# Fitting a minibinder to a NYN domain-containing protein

Let's begin with the surface our binder covered. The target, a NYN domain-containing protein, offered a patch of leucine, proline and tryptophan, a polar site alongside it, and a rim rich in charged side chains. Across this lay a minibinder of 63 residues in three helices.

Here is the target: MFYKDERLALFIDGSNLYAAAKALGFDIDYKLLRQEFMRRGKLLRAFYYTALLENDEYSPIRPLVDWLHYNGFTMVTKPAKEFTDSQGRRKVKGNMDIELAVDAMELAPRVDHIVLFSGDGDFRPLVESLQRQGVRVSVVSTIRSQPPMIADELRRQADNFIELDELREVIGRPPREPRLEREDAPGSAIQT

And here is the starting binder: MTNEEKDKIYKAAKELYKRLLREFAKAYFEDKDSDEADWLLHKILRVLDIVQAEGVDKFFDDS

Here is the predicted structure of the unmutated complex.
Amino acid sequence: MFYKDERLALFIDGSNLYAAAKALGFDIDYKLLRQEFMRRGKLLRAFYYTALLENDEYSPIRPLVDWLHYNGFTMVTKPAKEFTDSQGRRKVKGNMDIELAVDAMELAPRVDHIVLFSGDGDFRPLVESLQRQGVRVSVVSTIRSQPPMIADELRRQADNFIELDELREVIGRPPREPRLEREDAPGSAIQT
Amino acid sequence: MTNEEKDKIYKAAKELYKRLLREFAKAYFEDKDSDEADWLLHKILRVLDIVQAEGVDKFFDDS
Repeated sequence: MFYKDERLALFIDGSNLYAAAKALGFDIDYKLLRQEFMRRGKLLRAFYYTALLENDEYSPIRPLVDWLHYNGFTMVTKPAKEFTDSQGRRKVKGNMDIELAVDAMELAPRVDHIVLFSGDGDFRPLVESLQRQGVRVSVVSTIRSQPPMIADELRRQADNFIELDELREVIGRPPREPRLEREDAPGSAIQT
Repeated sequence: MTNEEKDKIYKAAKELYKRLLREFAKAYFEDKDSDEADWLLHKILRVLDIVQAEGVDKFFDDS
């Protein structure tokens, strides 16, 4: 349940939300996602948490960060760490759970409602702590994937569970068809 | 797959990521509200999240 005048903040666990949306077969449009939650309450902040593939001081990521900021998102990042798992697979890891949890606890006195976009059960203690501060917590994930992406303990702890599949029509990206943006000079040569 | 082959795949993923960032920057500075900038932004986010969620070995299967 959303109240139109409540102070709202979004916390997006990027890779977890990606995995949930992929399991449901759609891609998320982050402009549409922000617009939907602006309609539901007074959206104060939206945070997007992800790891970066580059650890360069002159990272070319600045325009990406600026675009997200222009569109109402604060991008929170750290360098990804590379490793090889026990099965010999090359993995990149950048767990952002601590960064997200610290930011949420610091923002808690200034908001009425937090929407957490993650199904990770490790967030159950965070949700409980926010609730003890008088903050309502909604969790966005899915029980409709095989296996479900939402942990039972997280779903039971939240004040609301929002099924991601039910948001598809509002926040989903349409499939992008091939574009004719390539330079096609007018009066071009006969097709060969 | 050898560790050398996996390192090659990871380097290719990083090169694609860097290329997408350059293309995005160009589109963004020409028109920050353009559909091209929007599509490139979302593609970059998917690249970052695929590598973390599924691993580098699967990167080119989905991208």

Every structure and binding effect I'll describe was computed, with nothing measured in a laboratory. A script chose the mutations, and each candidate was built on, and compared with, the best design so far.

## D to T at position 33

Binder D33 sat in a loop, hydrogen-bonded to target Y70. The threonine variant was one to drop, predicted to bind worse. It had no reliable modelled placement, so I can only suggest that threonine was a poor substitute in that bond.

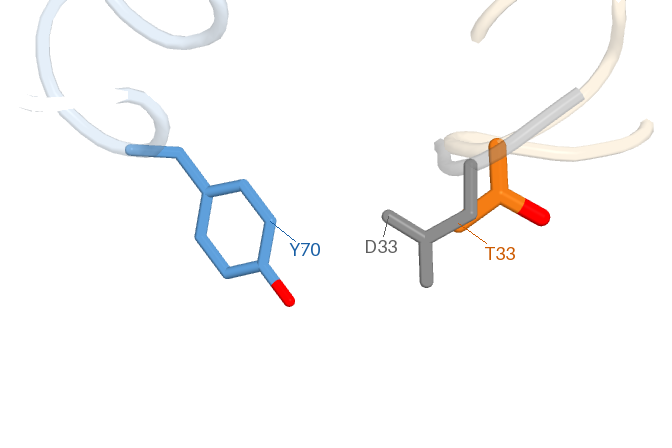
D to T at position 33 beside target Y70, with the old side chain gray, the new one orange and the target's residues blue. These views use one predicted model apiece and draw its polar contacts as dashes; the text goes by what most predictions agree on, which may be fewer bonds.

## F to L at position 24

In the binder's first helix, F24 rested against target P63, L64 and W67. If I had to sum up the prediction for leucine in a word, it'd be worse. The new contacts were uncertain, but leucine may have matched this patch less closely than the flat ring did.

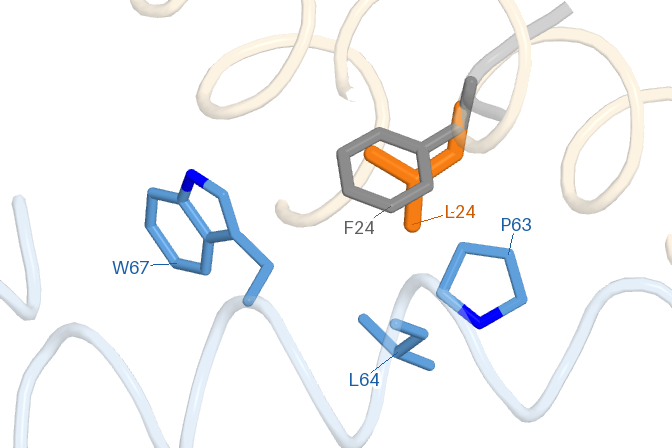
F to L at position 24, with target P63, L64 and W67.

## A to M at position 25

Next door, binder A25 touched target P63. With methionine swapped in, we ended up with a weaker predicted binder. No dependable structure emerged; perhaps there was too little room for a long side chain.

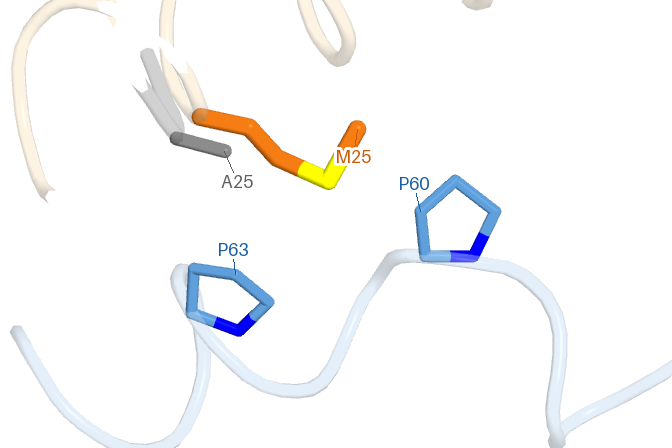
A to M at position 25, with target P60 and P63.

## E to D at position 36

In the second helix, binder E36 formed a salt bridge with target R176. Introducing aspartate brought a decline in predicted binding. The shorter side chain might have struggled to reach the arginine, though the complex was too uncertain to tell.

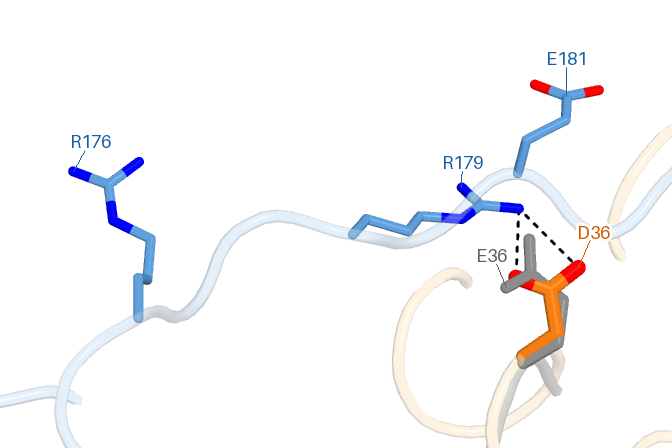
E to D at position 36, with target R176, R179 and E181.

## D to S at position 38

Binder D38, in the same helix, paired with target R173 but also sat near the like charge of target D29. My summary for serine: a predicted setback, leaving the starting design in place. Without a trustworthy structure, I can only guess that losing the attraction outweighed relieving the repulsion.

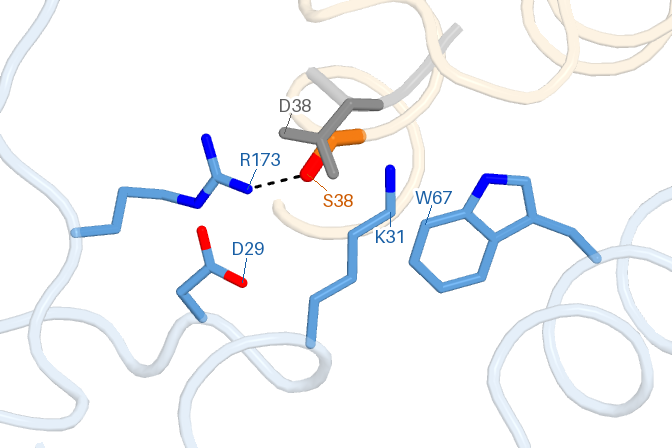
D to S at position 38, with target D29, K31, W67 and R173.

## K to F at position 6

Early in the first helix, binder K6 lay against target R90 and hydrogen-bonded to the backbone of target G88. The phenylalanine variant was a keeper, predicted to bind far better, and became the best design so far.

The ring gave up the hydrogen bond and spread across target R90, K91 and V92. A broad hydrophobic face probably suited this strand, since even arginine and lysine have greasy stems. Distant contacts shifted too: the backbone of binder K32 gained a hydrogen bond to target W67, while binder H42 lost one to the backbone of target Y30.

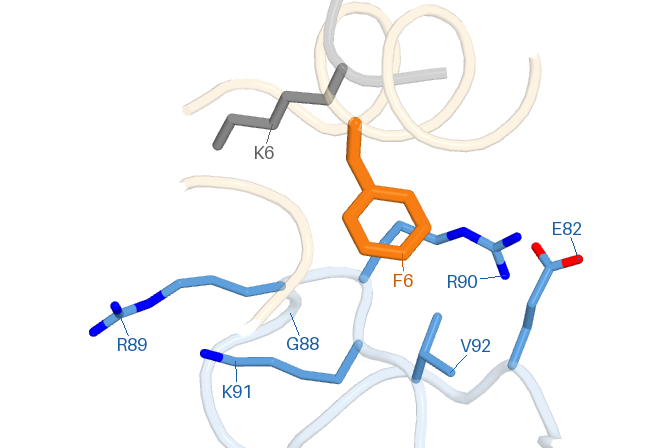
K to F at position 6, with target G88, R90, K91 and V92.

## F to V at position 24

With F6 carried forward, this candidate replaced binder F24, the ring against target P63, L64 and W67. In a word, the prediction for valine was worse, and by a wide margin. Valine reached only target L64, and binder Y28 lost touch with target P63 and D66. The small, branched side chain apparently fitted the patch poorly and unsettled its neighbour.

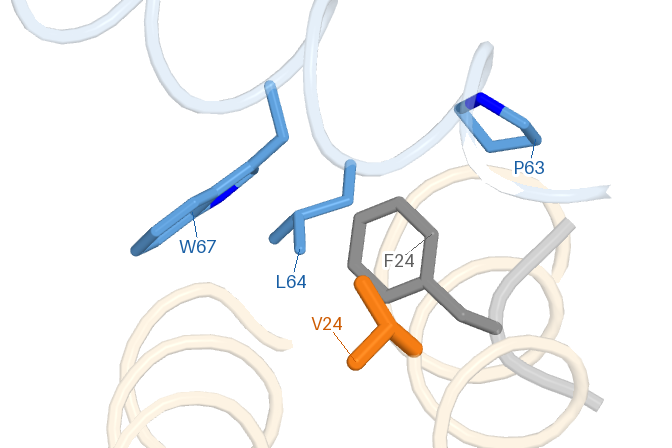
F to V at position 24, with target P63, L64 and W67.

## A to L at position 53

Late in the second helix, binder A53 nestled against target S15 and Y18. Swapping in leucine left us with a weaker binder in the computation. Leucine kept both partners and added target A19, but binder Q52 lost its contact with target A51. The extra bulk may have displaced nearby packing.

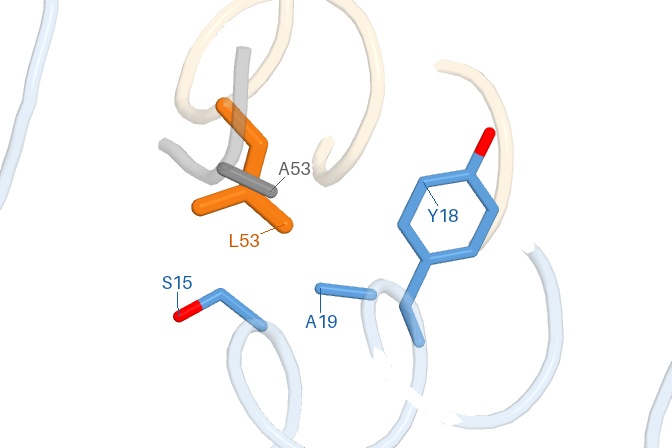
A to L at position 53, with target S15, Y18 and A19.

## D to E at position 7

Binder D7, in the first helix, made a salt bridge to target R90, close to the negative charge of target E82. When glutamate came in, what we got was a decline in modelled binding. Both charge relationships persisted, so the contacts did not explain the result.

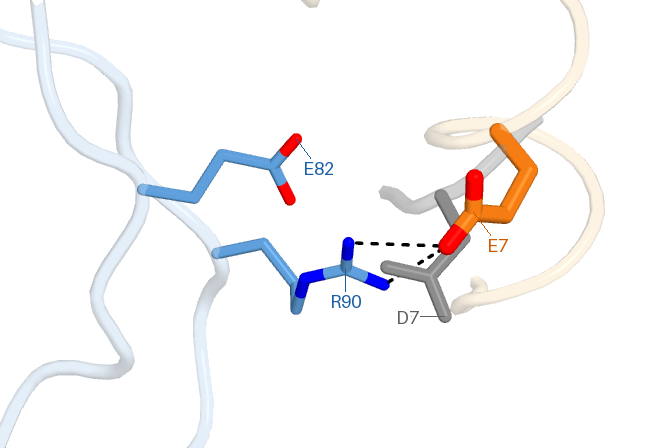
D to E at position 7, with target E82 and R90.

## F to M at position 6

The ring of binder F6 covered target R90, K91 and V92. The summary for methionine was a computed setback, and phenylalanine stayed. Methionine touched only R90 on that target strand, and polar contacts gained elsewhere evidently did not compensate. Like lysine, it is flexible and narrow, which suggests that the ring's shape mattered beyond simple hydrophobicity.

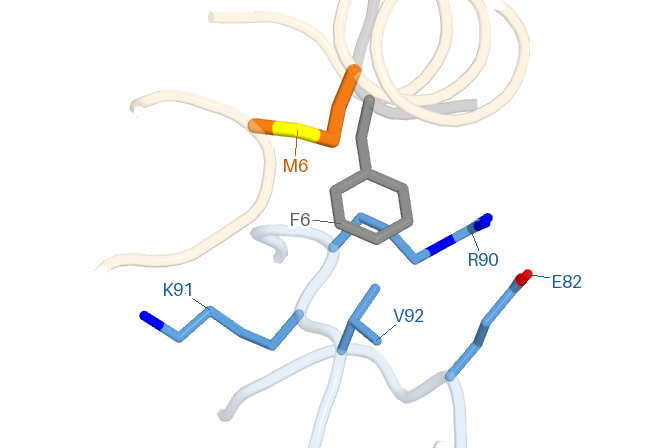
F to M at position 6, with target R90, K91 and V92.

## F to V at position 59

Binder F59, in the third helix, had no lasting contact with the target. The valine variant was one to keep, with better predicted binding, and it joined F6 in the best design so far. Valine made no lasting contact either, although binder Q52 gained a hydrogen bond to target T50. The effect was presumably indirect, perhaps through the way the binder's helices settled together.

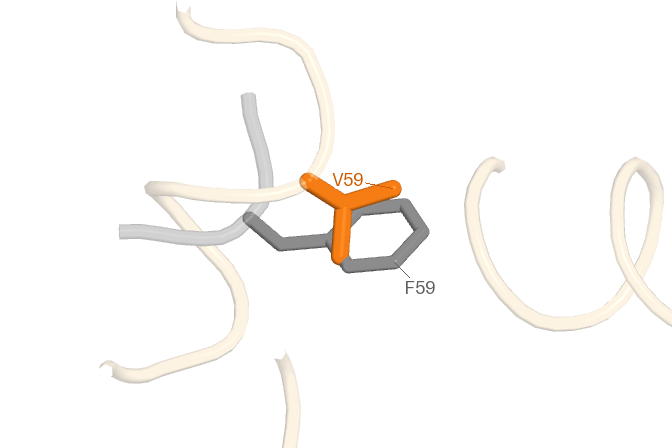
F to V at position 59, with no target residue near enough to be drawn.

## F to W at position 24

Here tryptophan replaced binder F24, which still lay against target P63, L64 and W67. My one word for this prediction would be worse. Tryptophan kept those partners, but binder A25 and F29 came away from target P63, and binder Y28 from target D66. I'd infer that the larger ring system propped the neighbouring part of the helix off the surface.

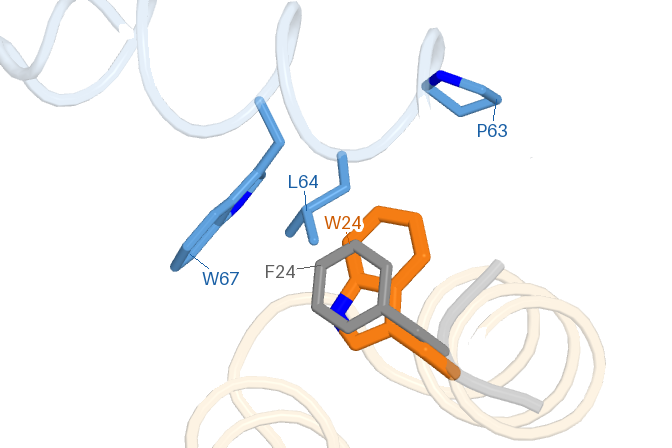
F to W at position 24, with target P63, L64 and W67.

## F to S at position 24

This candidate put a small polar residue where binder F24 met target P63, L64 and W67. With serine swapped in, the binder ended up far weaker by prediction. It could not be placed with any certainty. Serine probably offered neither the shape nor the nonpolar surface that this patch favored.

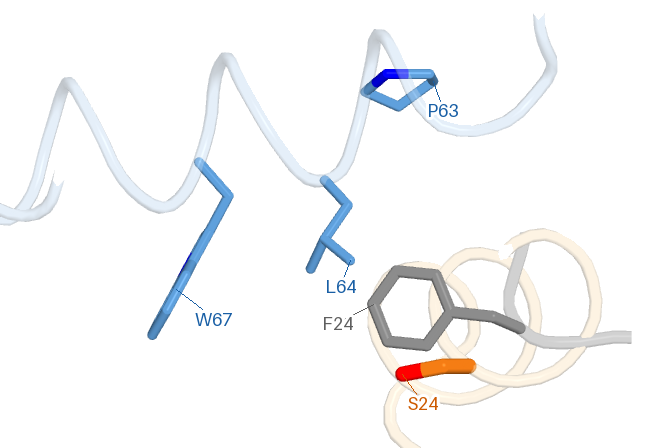
F to S at position 24, with target P63, L64 and W67.

## Y to R at position 17

Midway along the first helix, binder Y17 leaned on L53 and E54 in a target loop. Introducing arginine produced a steep decline in expected binding. Arginine still touched target L53 and formed a salt bridge with target D56, but binder A25 lost target P63 and binder Y28 lost target D66. Contacts also rearranged at binder N3, so the tyrosine may have helped seat the whole helix.

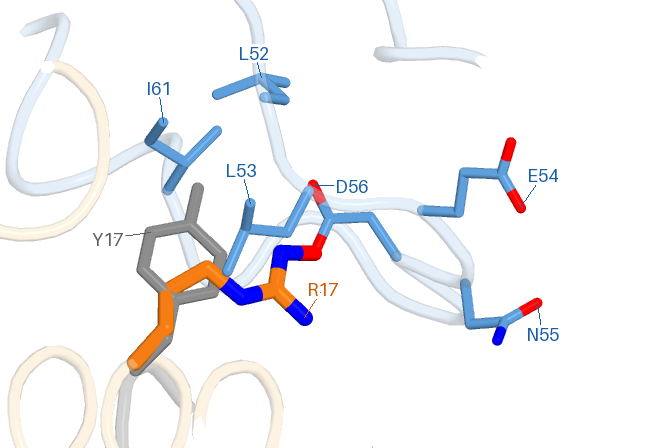
Y to R at position 17, with target L53, E54 and D56.

## D to E at position 7, with V59 present

Glutamate was tried again at binder D7, the partner of target R90, now in the design carrying V59. The summary this time: a neutral change in predicted binding, so aspartate stayed. Glutamate kept the salt bridge and sat near the like charge of target E82. Its extra length offered no apparent advantage in either background.

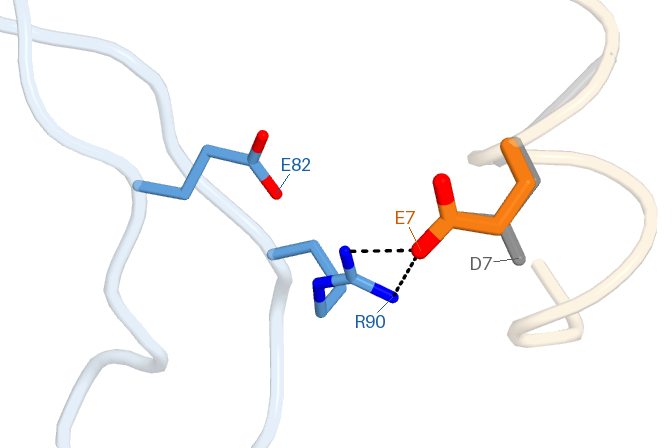
D to E at position 7, shown with target E82 and R90.

## L to A at position 41

In the second helix, binder L41 pressed against target L64 and W67. The alanine variant was a keeper, modelled to bind better, and became the best design so far, alongside F6 and V59.

Alanine touched only target W67. However, binder D38 gained a salt bridge with target K31 and contact with W67, and binder H42 recovered its hydrogen bond to the backbone of target Y30. A smaller side chain plausibly let this helix settle closer, even though binder L21 lost contact with target L64.

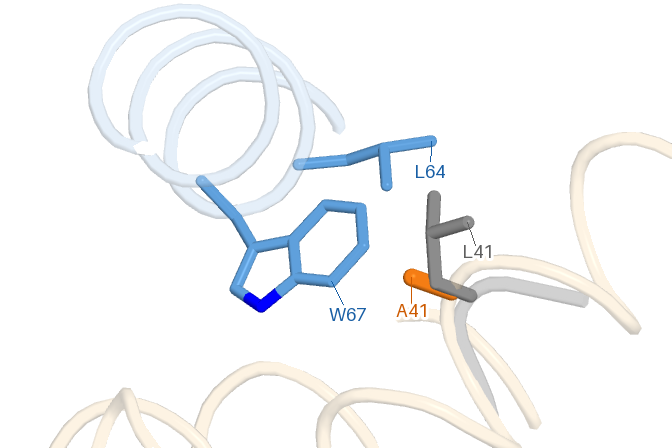
L to A at position 41, with target L64 and W67.

## Q to N at position 52

Binder Q52, in the second helix, hydrogen-bonded to target T50 and the backbones of A51 and G94, and touched target A51 and K93. If I had to give asparagine's predicted effect one word, it'd be neutral, and glutamine stayed. The shorter amide kept the backbone bonds while losing the rest, which suggests that those bonds were enough here.

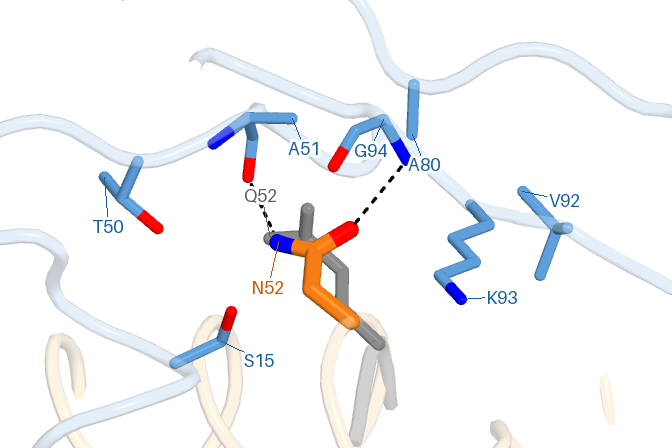
Q to N at position 52, with target T50, A51, K93 and G94.

## N to D at position 3

At the start of the first helix, binder N3 hydrogen-bonded to target R90. With aspartate swapped in, the candidate was predicted to bind much like the best design so far, and was not carried forward. The hydrogen bond became a salt bridge, while binder D62 lost its salt bridge with target R176. The gain and loss may have cancelled.

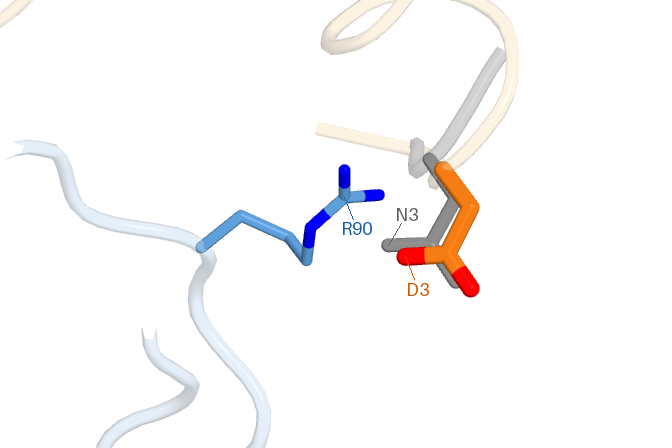
N to D at position 3, with target R90.

## The design with K to F at 6, F to V at 59 and L to A at 41

The best design overall carried these three mutations. It was predicted to bind far better than the start, and its interface was modelled with confidence.

Here is its sequence: MTNEEFDKIYKAAKELYKRLLREFAKAYFEDKDSDEADWLAHKILRVLDIVQAEGVDKVFDDS

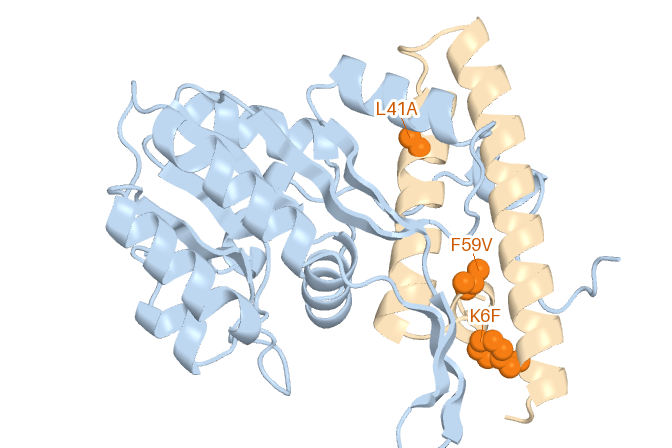
The whole final complex, with the target pale blue, the binder pale orange and the side chains that differ from the start as orange spheres.

So what did this target want? On the binder's first helix, the predictions favored particular aromatic rings: phenylalanine at 6 against the target strand bearing R90, tyrosine at 17 against target L53, and phenylalanine at 24 on target P63, L64 and W67. Position 24 was demanding, with both smaller and larger replacements faring worse.

Elsewhere, they favored modest size: alanine at binder positions 25, 41 and 53, and valine at 59, away from direct contact. Among the binder's polar residues, they favored keeping aspartate at 33 for target Y70, glutamate at 36, and aspartate at 38 for target K31 and R173. Either amide served at 52, as did asparagine or aspartate at 3, while lengthening the acid at 7 never helped. Binder L45, L48 and D49 also lined the interface, but were never varied.

What the predictions counselled against was adding bulk at those alanines, or trading a well-fitted ring for a new charge pair. Several candidates gained a contact and still lost predicted affinity, as their neighbours came away from the target.